# Fitting a minibinder to a DAGKc domain-containing protein

Let's begin with the surface our binder covers. The target is a DAGKc domain-containing protein from unclassified Acidobacteriota, and this patch is mostly helical, with leucines, phenylalanines and alanines among scattered polar residues.

Here is the target: MDNGEHRHDDLMTTVAILNPKSASGKTAETWAKVRAHLPEPVEALETKAPGHGIELTANAIKNGARTIIAVGGDGTINEVVNGFFEDERLISSEAILGIIPHGTGSDFRRILNLPLDEKTAAAVIHRGQPRMVDIMKVHYTRTDGTSAVRYSINITSFGMGGAVAARANRSSKALGGQFAFLAATLQTALTFSGNSVTLRLDESKRIEAKITNVAVGNGQYHGAGMWVCPGASIDDGLLDVTVIRYLSLLELARNLPALYNGRIYSHPKVQSHRVKVVHADSRELALIEIDGEPLGRLPIEVSVLPKAIRVLIP

And here is our starting minibinder, 65 residues long: LDVDDVIEFVIVFAKQFPKNTDDDDPAPEIVEIVVDVLKESNFGDFSDEEEEELIKEIIIALKDD

Folding the sequences together gives this model.
């Protein structure tokens, strides 16, 4: 349907979503620089609270916006993705997602090869080609025990990843996101003793294990560049499940480089699976994160929605 | 948990974060976070002299690649 015919007309139906205070104002500066290279004005809507990006996006699409640009980090991107859906359905099959990551912090940027310079980023917004991308649908359990649904474009994880995300979320915002993540990871690693979980992969394979972390990946990277799902594809209709069995602190330290260099599957305690559906449960409290957001706990079900959203790529 | 194992993990993990631009110095915020985490753990009952030496060792280790 769309093979490059949406030049200037797309900008007139394009809306950007950003948090102006994100990254100490760096997100707003990035947007201003990118906007200066666009041939037409683009309306920008500012988020004011967690979850507001979902509402702004959904309303923009309902009001005729065709392209929604998420400007910022993983949290804003996730909210915008979720704003494409209402009542567990796409609001519009014609809506297109654009992404302008701030700095080098967005892990999903890596798999799309999104540019970091403002002029090239503006060219992607103006002249980029839409590509169909798989989305994960996550049925999860809130901390109060109620059920909810969230869509994930990158990675859903549980175990240490969920615990780190929860701790980072409770930390002072004065540290900044990357330093808050470092502190939360160190604090969690010193106290984390694993989670005993039951996984069901599609309808056939059942795994019971004490884990350090399980990552369910549409993308390949999380946690500021950890390559937890090497080989994951955003459009093959499959999810990559990386199961990291429990590692002591010393074992974790010795194997940390493998998390960053893509050799994670060479370790005997790490296994990978390609599936369409994952169910996970635990008799103990096991926290989850969805694209970095600490939204709840096990049990969860993660399923692929093949080719669900169109995304502007270079 | 052995203190040396904790220090090893902390240093290896902190090295995954960007350094300052031109001189490979670790960001002061990283060093401060590392020391604060160690102090808050059950392993961090250090004297002022021990803490100062630990900070020096951490800074040296973070510069080494």
């Amino acid at each position: 349907m769309d093979n490059g015919e949406h030049r200037h007309d797309d900008l007139m139906t394009t809306v950007a979503i950003l948090n102006p205070k994100s990254a100490s104002g760096k997100t707003a500066e990035t947007w201003a620089k990118v906007r200066a290279h666009l041939p037409e004005p683009v309306e920008a809507l500012e988020t004011k609270a967690p979850g507001h990006g979902i509402e702004l996006t959904a309303n923009a699409i309902k009001n005729g916006a065709r392209t929604i640009i998420a400007v910022g980090g993983d949290g804003t991107i996730n909210e915008v993705v979720n704003g494409f859906f209402e009542d567990e359905r796409l609001i519009s099959s014609e809506a297109i997602l654009g992404i302008i990551p701030h700095g080098t912090g967005s892990d999903f940027r890596r798999i799309l090869n999104l540019p970091l310079d403002e002029k090239t980023a503006a060219a992607v917004i103006h002249r980029g080609q839409p590509r169909m991308v798989d989305i994960m649908k996550v049925h999860y359990t809130r901390t109060d025990g109620t059920s909810a649904v969230r869509y994930s474009i990158n990675i859903t994880s549980f175990g240490m990843g969920g615990a780190v995300a929860a701790r980072a979320n409770r930390s002072s915002k004065a540290l900044g996101g990357q330093f808050a993540f470092l502190a939360a990871t160190l604090q969690t690693a010193l106290t984390f003793s694993g989670n005993s979980v039951t996984l069901r992969l599609d309808e056939s394979k059942r795994i019971e294990a004490k884990i350090t972390n399980v990552a369910v990946g549409n993308g390949q990277y999380h946690g500021a560049g950890m390559w937890v799902c090497p080989g994951a594809s955003i459009d093959d209709g499959l999810l990559d499940v990386t199961v990291i069995r429990y590692l002591s602190l010393l074992e974790l330290a010795r194997n940390l480089p493998a998390l960053y260099n893509g050799r994670i599957y060479s370790h005997p305690k790490v296994q990978s699976h390609r599936v369409k559906v994952v169910h996970a449960d635990s008799r103990e409290l096991a926290l989850i994160e969805i694209d970095g957001e600490p939204l709840g706990r096990l049990p969860i079900e993660v399923s692929v929605l093949p080719k669900a959203i169109r995304v502007l790529i270079p | 948990l052995d203190v040396d194992d904790v220090i090893e993990f902390v240093i290896v993990f902190a090295k995954q974060f960007p350094k300052n631009t031109d001189d490979d110095d670790p960001a002061p915020e990283i060093v401060e976070i590392v020391v604060d985490v160690l102090k808050e753990s059950n392993f961090g009952d250090f004297s002022d002299e021990e803490e100062e030496e630990l900070i020096k060792e951490i800074i040296i280790a973070l510069k080494d690649d």

Every structure and binding effect we discuss is computed, and none is measured. The starting design has no reliably modelled position on the target. In each round, a script makes substitutions in the best design so far.

## Round 1: V10A

V10A in the binder is expected to raise affinity for the target. The binder now takes a defined position, with Ala10, in its first helix, against target Leu186. The smaller side chain plausibly lets the helices sit closer. We keep it.

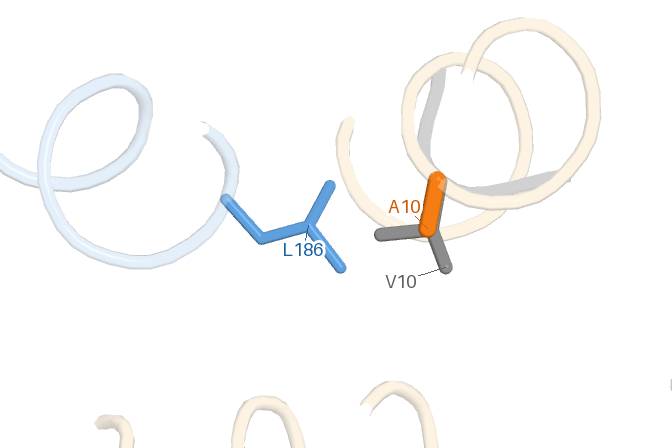
V10A beside target Leu186, with the old side chain gray, the new one orange and the target blue. Here and below, any dashes link polar atoms that lie close in one sampled model; the discussion ignores those that don't recur across predictions.

## Round 2: F13W and Q16F

As a variant of the best design so far, F13W with Q16F is a much weaker predicted binder. In the first helix, binder Phe13 was nestled among target Phe181, Leu182, Thr185, Leu186, Met226 and Leu256, while Gln16 met target Tyr260. Now the binder's placement is uncertain. Tryptophan may be too bulky here, though we cannot separate the two substitutions.

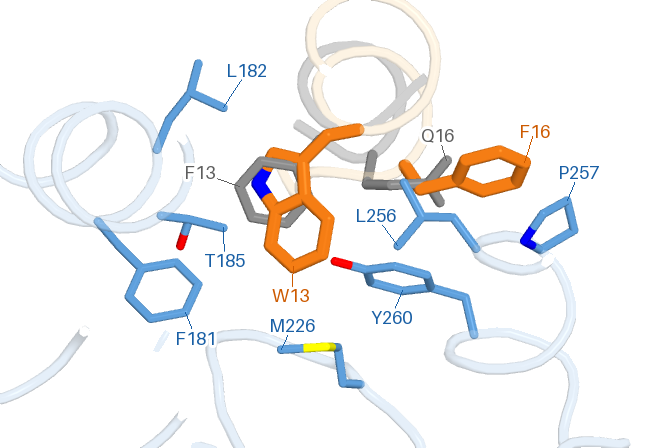
F13W and Q16F, with target residues including Leu182, Leu256 and Tyr260.

## Round 3: I30K and I33L

The computed binding verdict on I30K with I33L: greatly worsened. Both isoleucines, in the binder's second helix, lay against target Phe179 and Leu182, with Ile33 also reaching Ala183. No dependable complex remains. Pressing a charged lysine onto that oily surface is a likely cost, but the leucine may contribute.

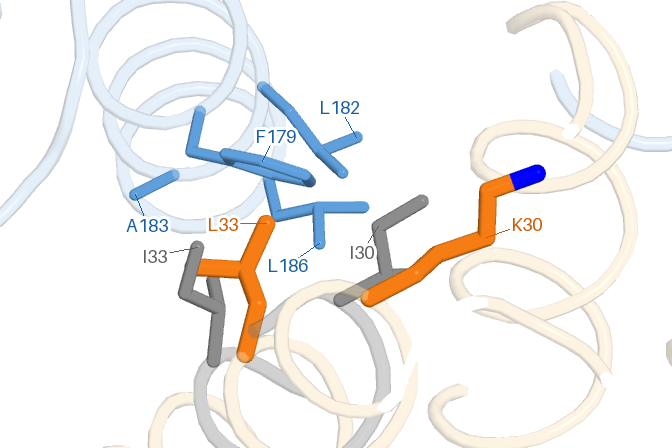
I30K and I33L near target Phe179, Leu182, Ala183 and Leu186.

## Round 4: V12L

A note on V12L: it weakens predicted affinity. Binder Val12, in the first helix, touched target Leu256 and Pro257; with leucine, the binder no longer docks convincingly. Perhaps the longer hydrocarbon branch fits poorly there.

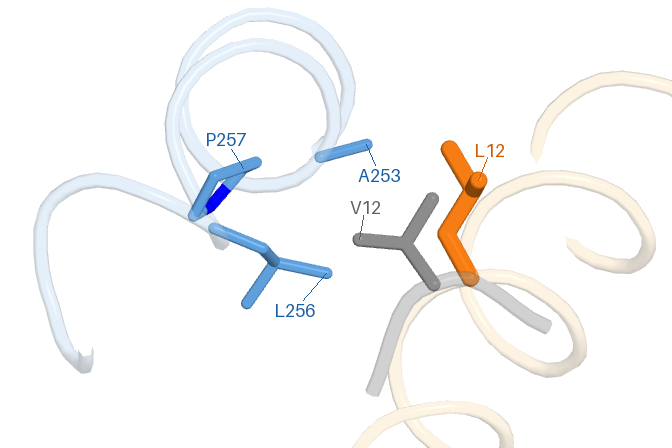
V12L near target Ala253, Leu256 and Pro257.

## Round 5: L1Y

L1Y is expected to leave affinity essentially intact. At the binder's tip, Leu1 rested on target Leu190 and Leu249. Tyrosine keeps Leu249, gives up Leu190 and hydrogen-bonds to target Tyr246, while binder Phe9 picks up target Leu256. The exchanges may simply cancel, and we stay with leucine.

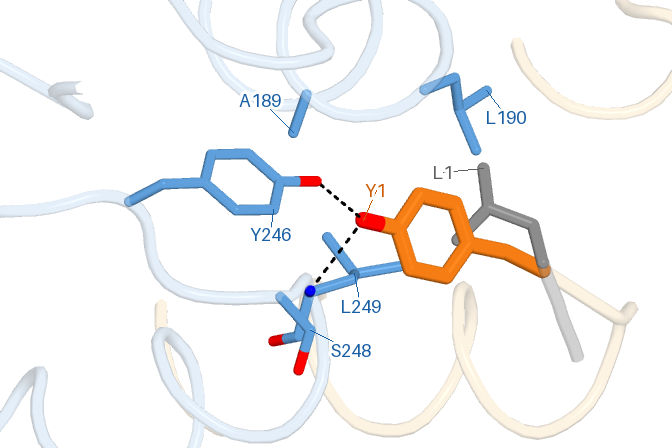
L1Y, with target residues including Leu190, Tyr246 and Leu249.

## Round 6: F13L and Q16Y

The variant with F13L and Q16Y is a stronger predicted binder than the best design so far. Binder Leu13 retains target Leu182, Thr185, Leu186 and Leu256, releasing Phe181 and Met226. Tyr16 keeps target Tyr260 and adds Pro257. In the following loop, binder Phe17, Pro18 and Asn20 gain target Phe179, Ala224 and Thr104, respectively.

A smaller central side chain and a broad ring nearby may together seat this stretch better. Both substitutions go forward.

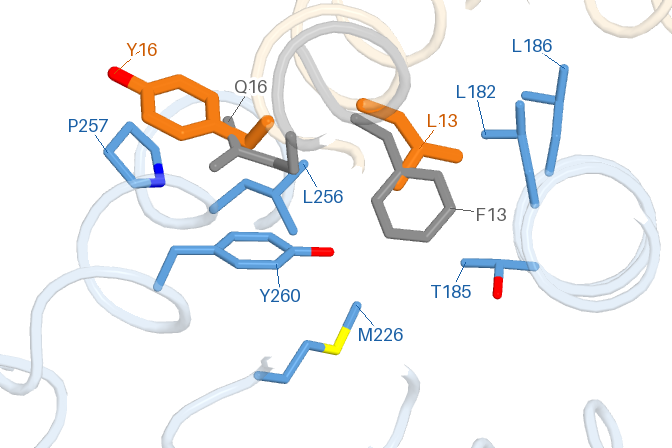
F13L and Q16Y, with target residues including Leu182, Leu186, Pro257 and Tyr260.

## Round 7: E40R and F43K

For E40R with F43K, the verdict is that modelled binding worsens sharply. Binder Glu40, in the second helix, only grazed target Gln187, while the loop residue Phe43 covered target Leu190. The variant finds no trustworthy placement. Losing that hydrophobic cover could be responsible, as could the shift toward positive charge.

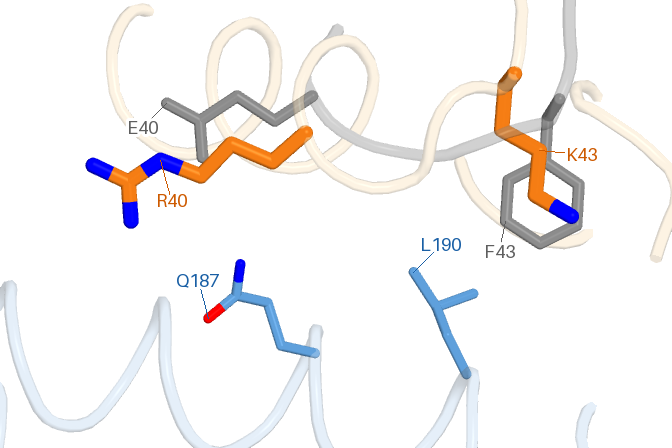
E40R and F43K beside target Gln187 and Leu190.

## Round 8: I33T

I33T, we note, improves predicted affinity. Binder Ile33 was touching target Leu175, Phe179, Leu182 and Ala183; threonine keeps only the last two. Binder Val34 gains target Leu186, and Asn20 leaves target Thr104. A shorter side chain may let the second helix settle more comfortably. We carry Thr33 forward.

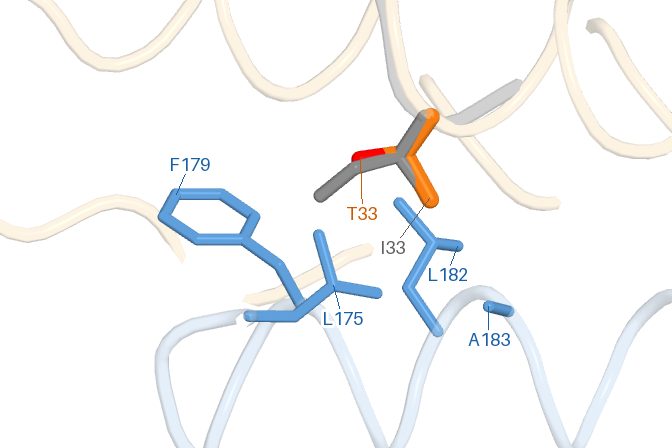
I33T among target Leu175, Phe179, Leu182 and Ala183.

## Round 9: V12N

V12N is expected to leave affinity about where it was. Binder position 12 trades its contact with target Leu256 for a hydrogen bond to the backbone of Ala253, and binder Phe9 takes up Leu256. That looks like an even exchange, and valine stays.

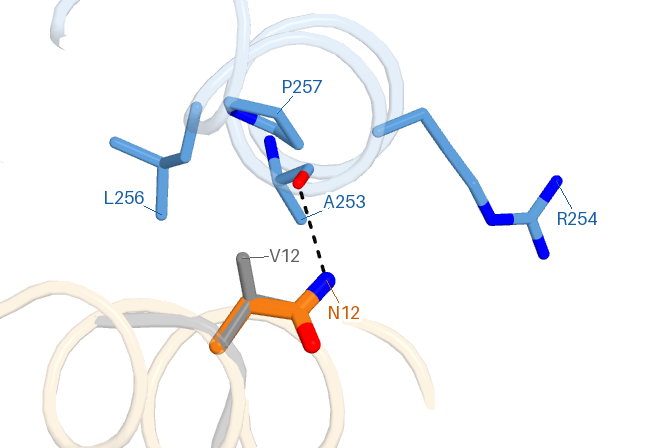
V12N near target Ala253, Arg254, Leu256 and Pro257.

## Round 10: F9Y and N42G

With F9Y and N42G, we have a stronger predicted binder than the best design so far. In the first helix, binder Tyr9 meets the same target residues as phenylalanine did: Leu186, Ala189, Leu249, Leu252 and Ala253. Binder loop position 42 makes no lasting target contact before or after.

Elsewhere, binder Asn20 gains a backbone hydrogen bond with target Gln178, while binder Phe17 and Leu38 lose target Phe179 and Leu186, respectively. These contacts don't clearly explain the gain, although glycine might ease the loop's turn. We keep both substitutions.

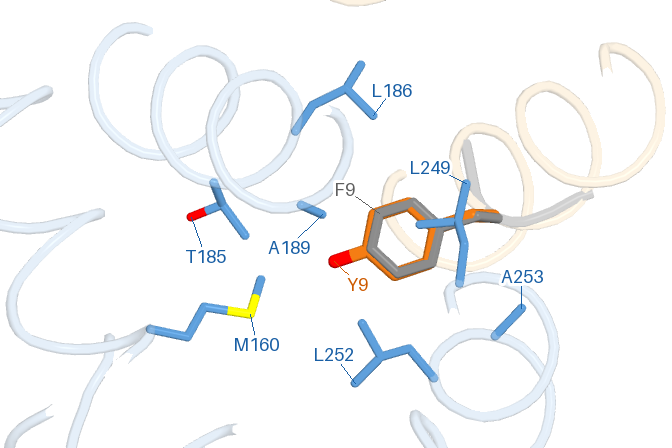
F9Y, with target residues including Leu186, Ala189, Leu249 and Leu252.

## Round 11: A10T

The computed binding verdict on A10T: much worse. Binder Thr10 still touches target Leu186. Binder Glu40 gains a hydrogen bond to target Gln187, but Phe17 comes off target Gln178, and Phe43 off target Leu190. Threonine branches like the original valine, so it may nudge the helix outward in this particular sequence.

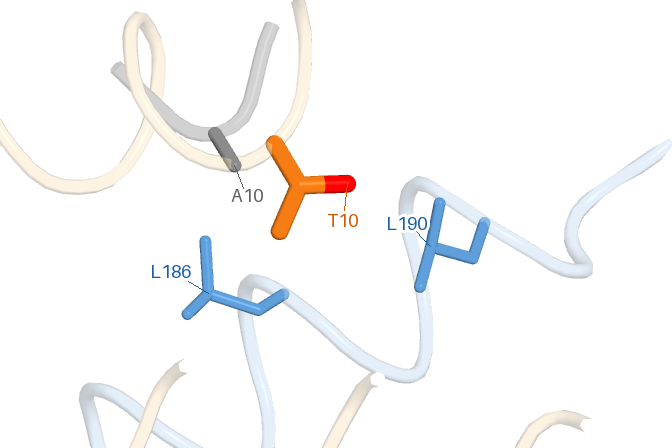
A10T beside target Leu186 and Leu190.

## Round 12: A10T and E29Q

A note on A10T with E29Q: predicted affinity stays roughly as is. Binder position 10 remains on target Leu186, and position 29, in the second helix, on target Phe179. Binder Val34 gains target Leu182, and Leu38 regains target Leu186.

Compare the previous round: removing the charge at position 29 apparently offsets threonine's cost, though the contacts don't establish how. Neither substitution is kept.

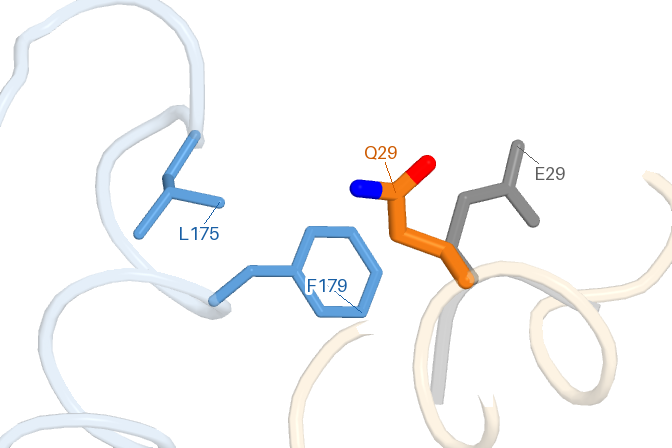
E29Q beside target Leu175 and Phe179.

## Round 13: L13I and I30A

L13I with I30A is expected to lower affinity severely. Binder Leu13 sat among target Leu182, Thr185, Leu186 and Leu256, and Ile30 against target Phe179 and Leu182. Now the docking is unreliable. Moving one side chain's branch while trimming the other probably spoils the fit around Leu182, but we cannot apportion the loss.

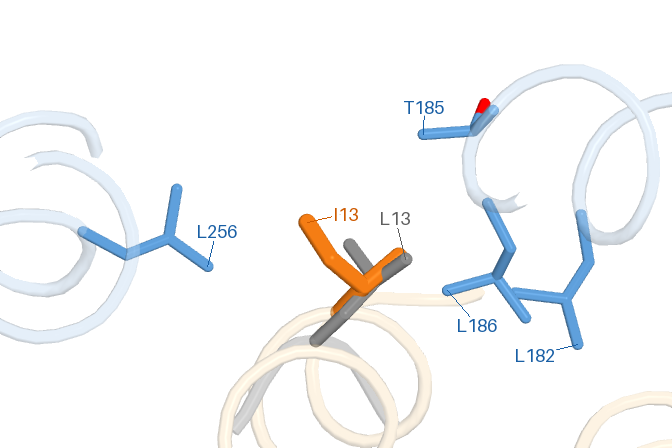
L13I among target Leu182, Thr185, Leu186 and Leu256.

## Round 14: V12N and E29Q

As a variant of the best design so far, V12N with E29Q is predicted to bind about equally well. Binder Asn12 again swaps target Leu256 for the backbone of Ala253, Gln29 stays on target Phe179, and Leu38 gains target Leu186. Both amides seem tolerated, but neither goes forward.

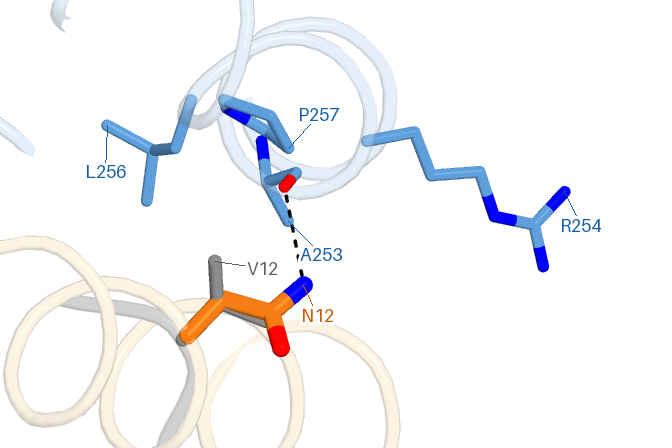
V12N with target Ala253, Arg254, Leu256 and Pro257.

## Round 15: V12N and N20Q

The modelled binding verdict on V12N with N20Q: worsened. Binder Asn12 makes its familiar trade. In the loop, Gln20 hydrogen-bonds to target Arg109 and Arg110, replacing the backbone bond with Gln178. Binder Leu13 loses target Leu256, while Leu38 gains target Leu186.

Since V12N was neutral in other settings, suspicion falls on the longer glutamine pulling the loop aside, though N20Q is never tried alone.

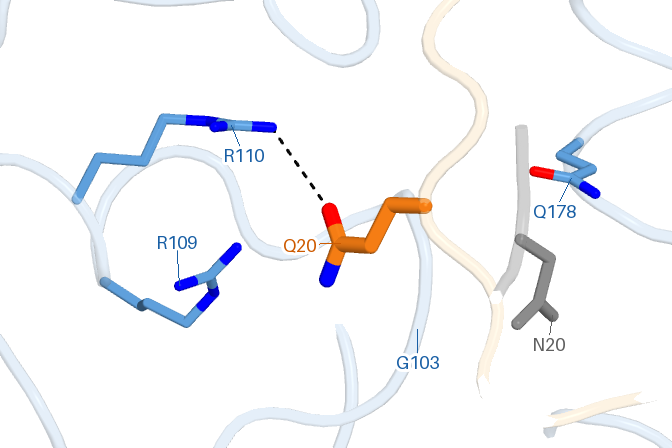
N20Q near target Gly103, Arg109, Arg110 and Gln178.

## What this target wants

The overall best design comes from round 10 and carries F9Y, V10A, F13L, Q16Y, I33T and N42G. It is predicted to bind far better than the start, with a confidently modelled interface.

Here is its sequence: LDVDDVIEYAIVLAKYFPKNTDDDDPAPEIVETVVDVLKESGFGDFSDEEEEELIKEIIIALKDD

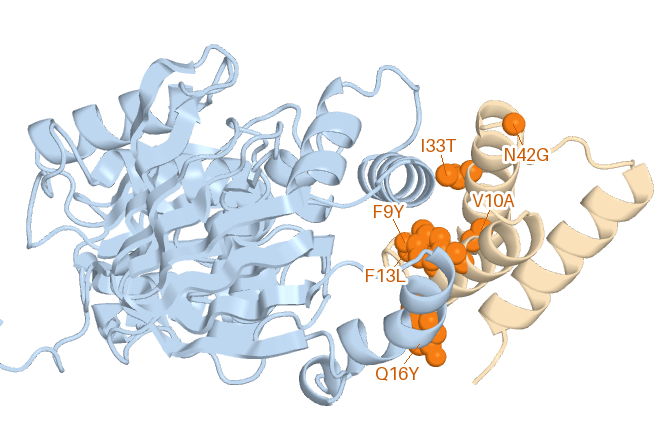
The final complex, with the target pale blue, the binder pale orange and side chains that differ from the start as orange spheres.

So what should we take away? The predictions favor a largely hydrophobic face built from two binder helices. On the first, they favor aromatic Tyr9 by target Leu249 and Leu252, small Ala10 against Leu186, Leu13 between Leu182 and Leu256, and Tyr16 over Pro257 and Tyr260. Of these, only alanine was introduced on its own.

On the second helix, they favor hydrophobic Ile30 and compact Thr33 around target Leu182, with Val34 and Val37 on target Leu186. In the binder's loops, Phe43 covers target Leu190 and Asn20 bonds with target Gln178. Binder positions 1, 12 and 29 accept certain alternatives without predicted benefit.

The predictions disfavor leucine at binder position 12 and, unless offset elsewhere, a branched side chain at 10. On evidence from paired substitutions only, they also caution against tryptophan or isoleucine at 13, lysine or alanine at 30, positive charges at 40 and 43, and glutamine at 20.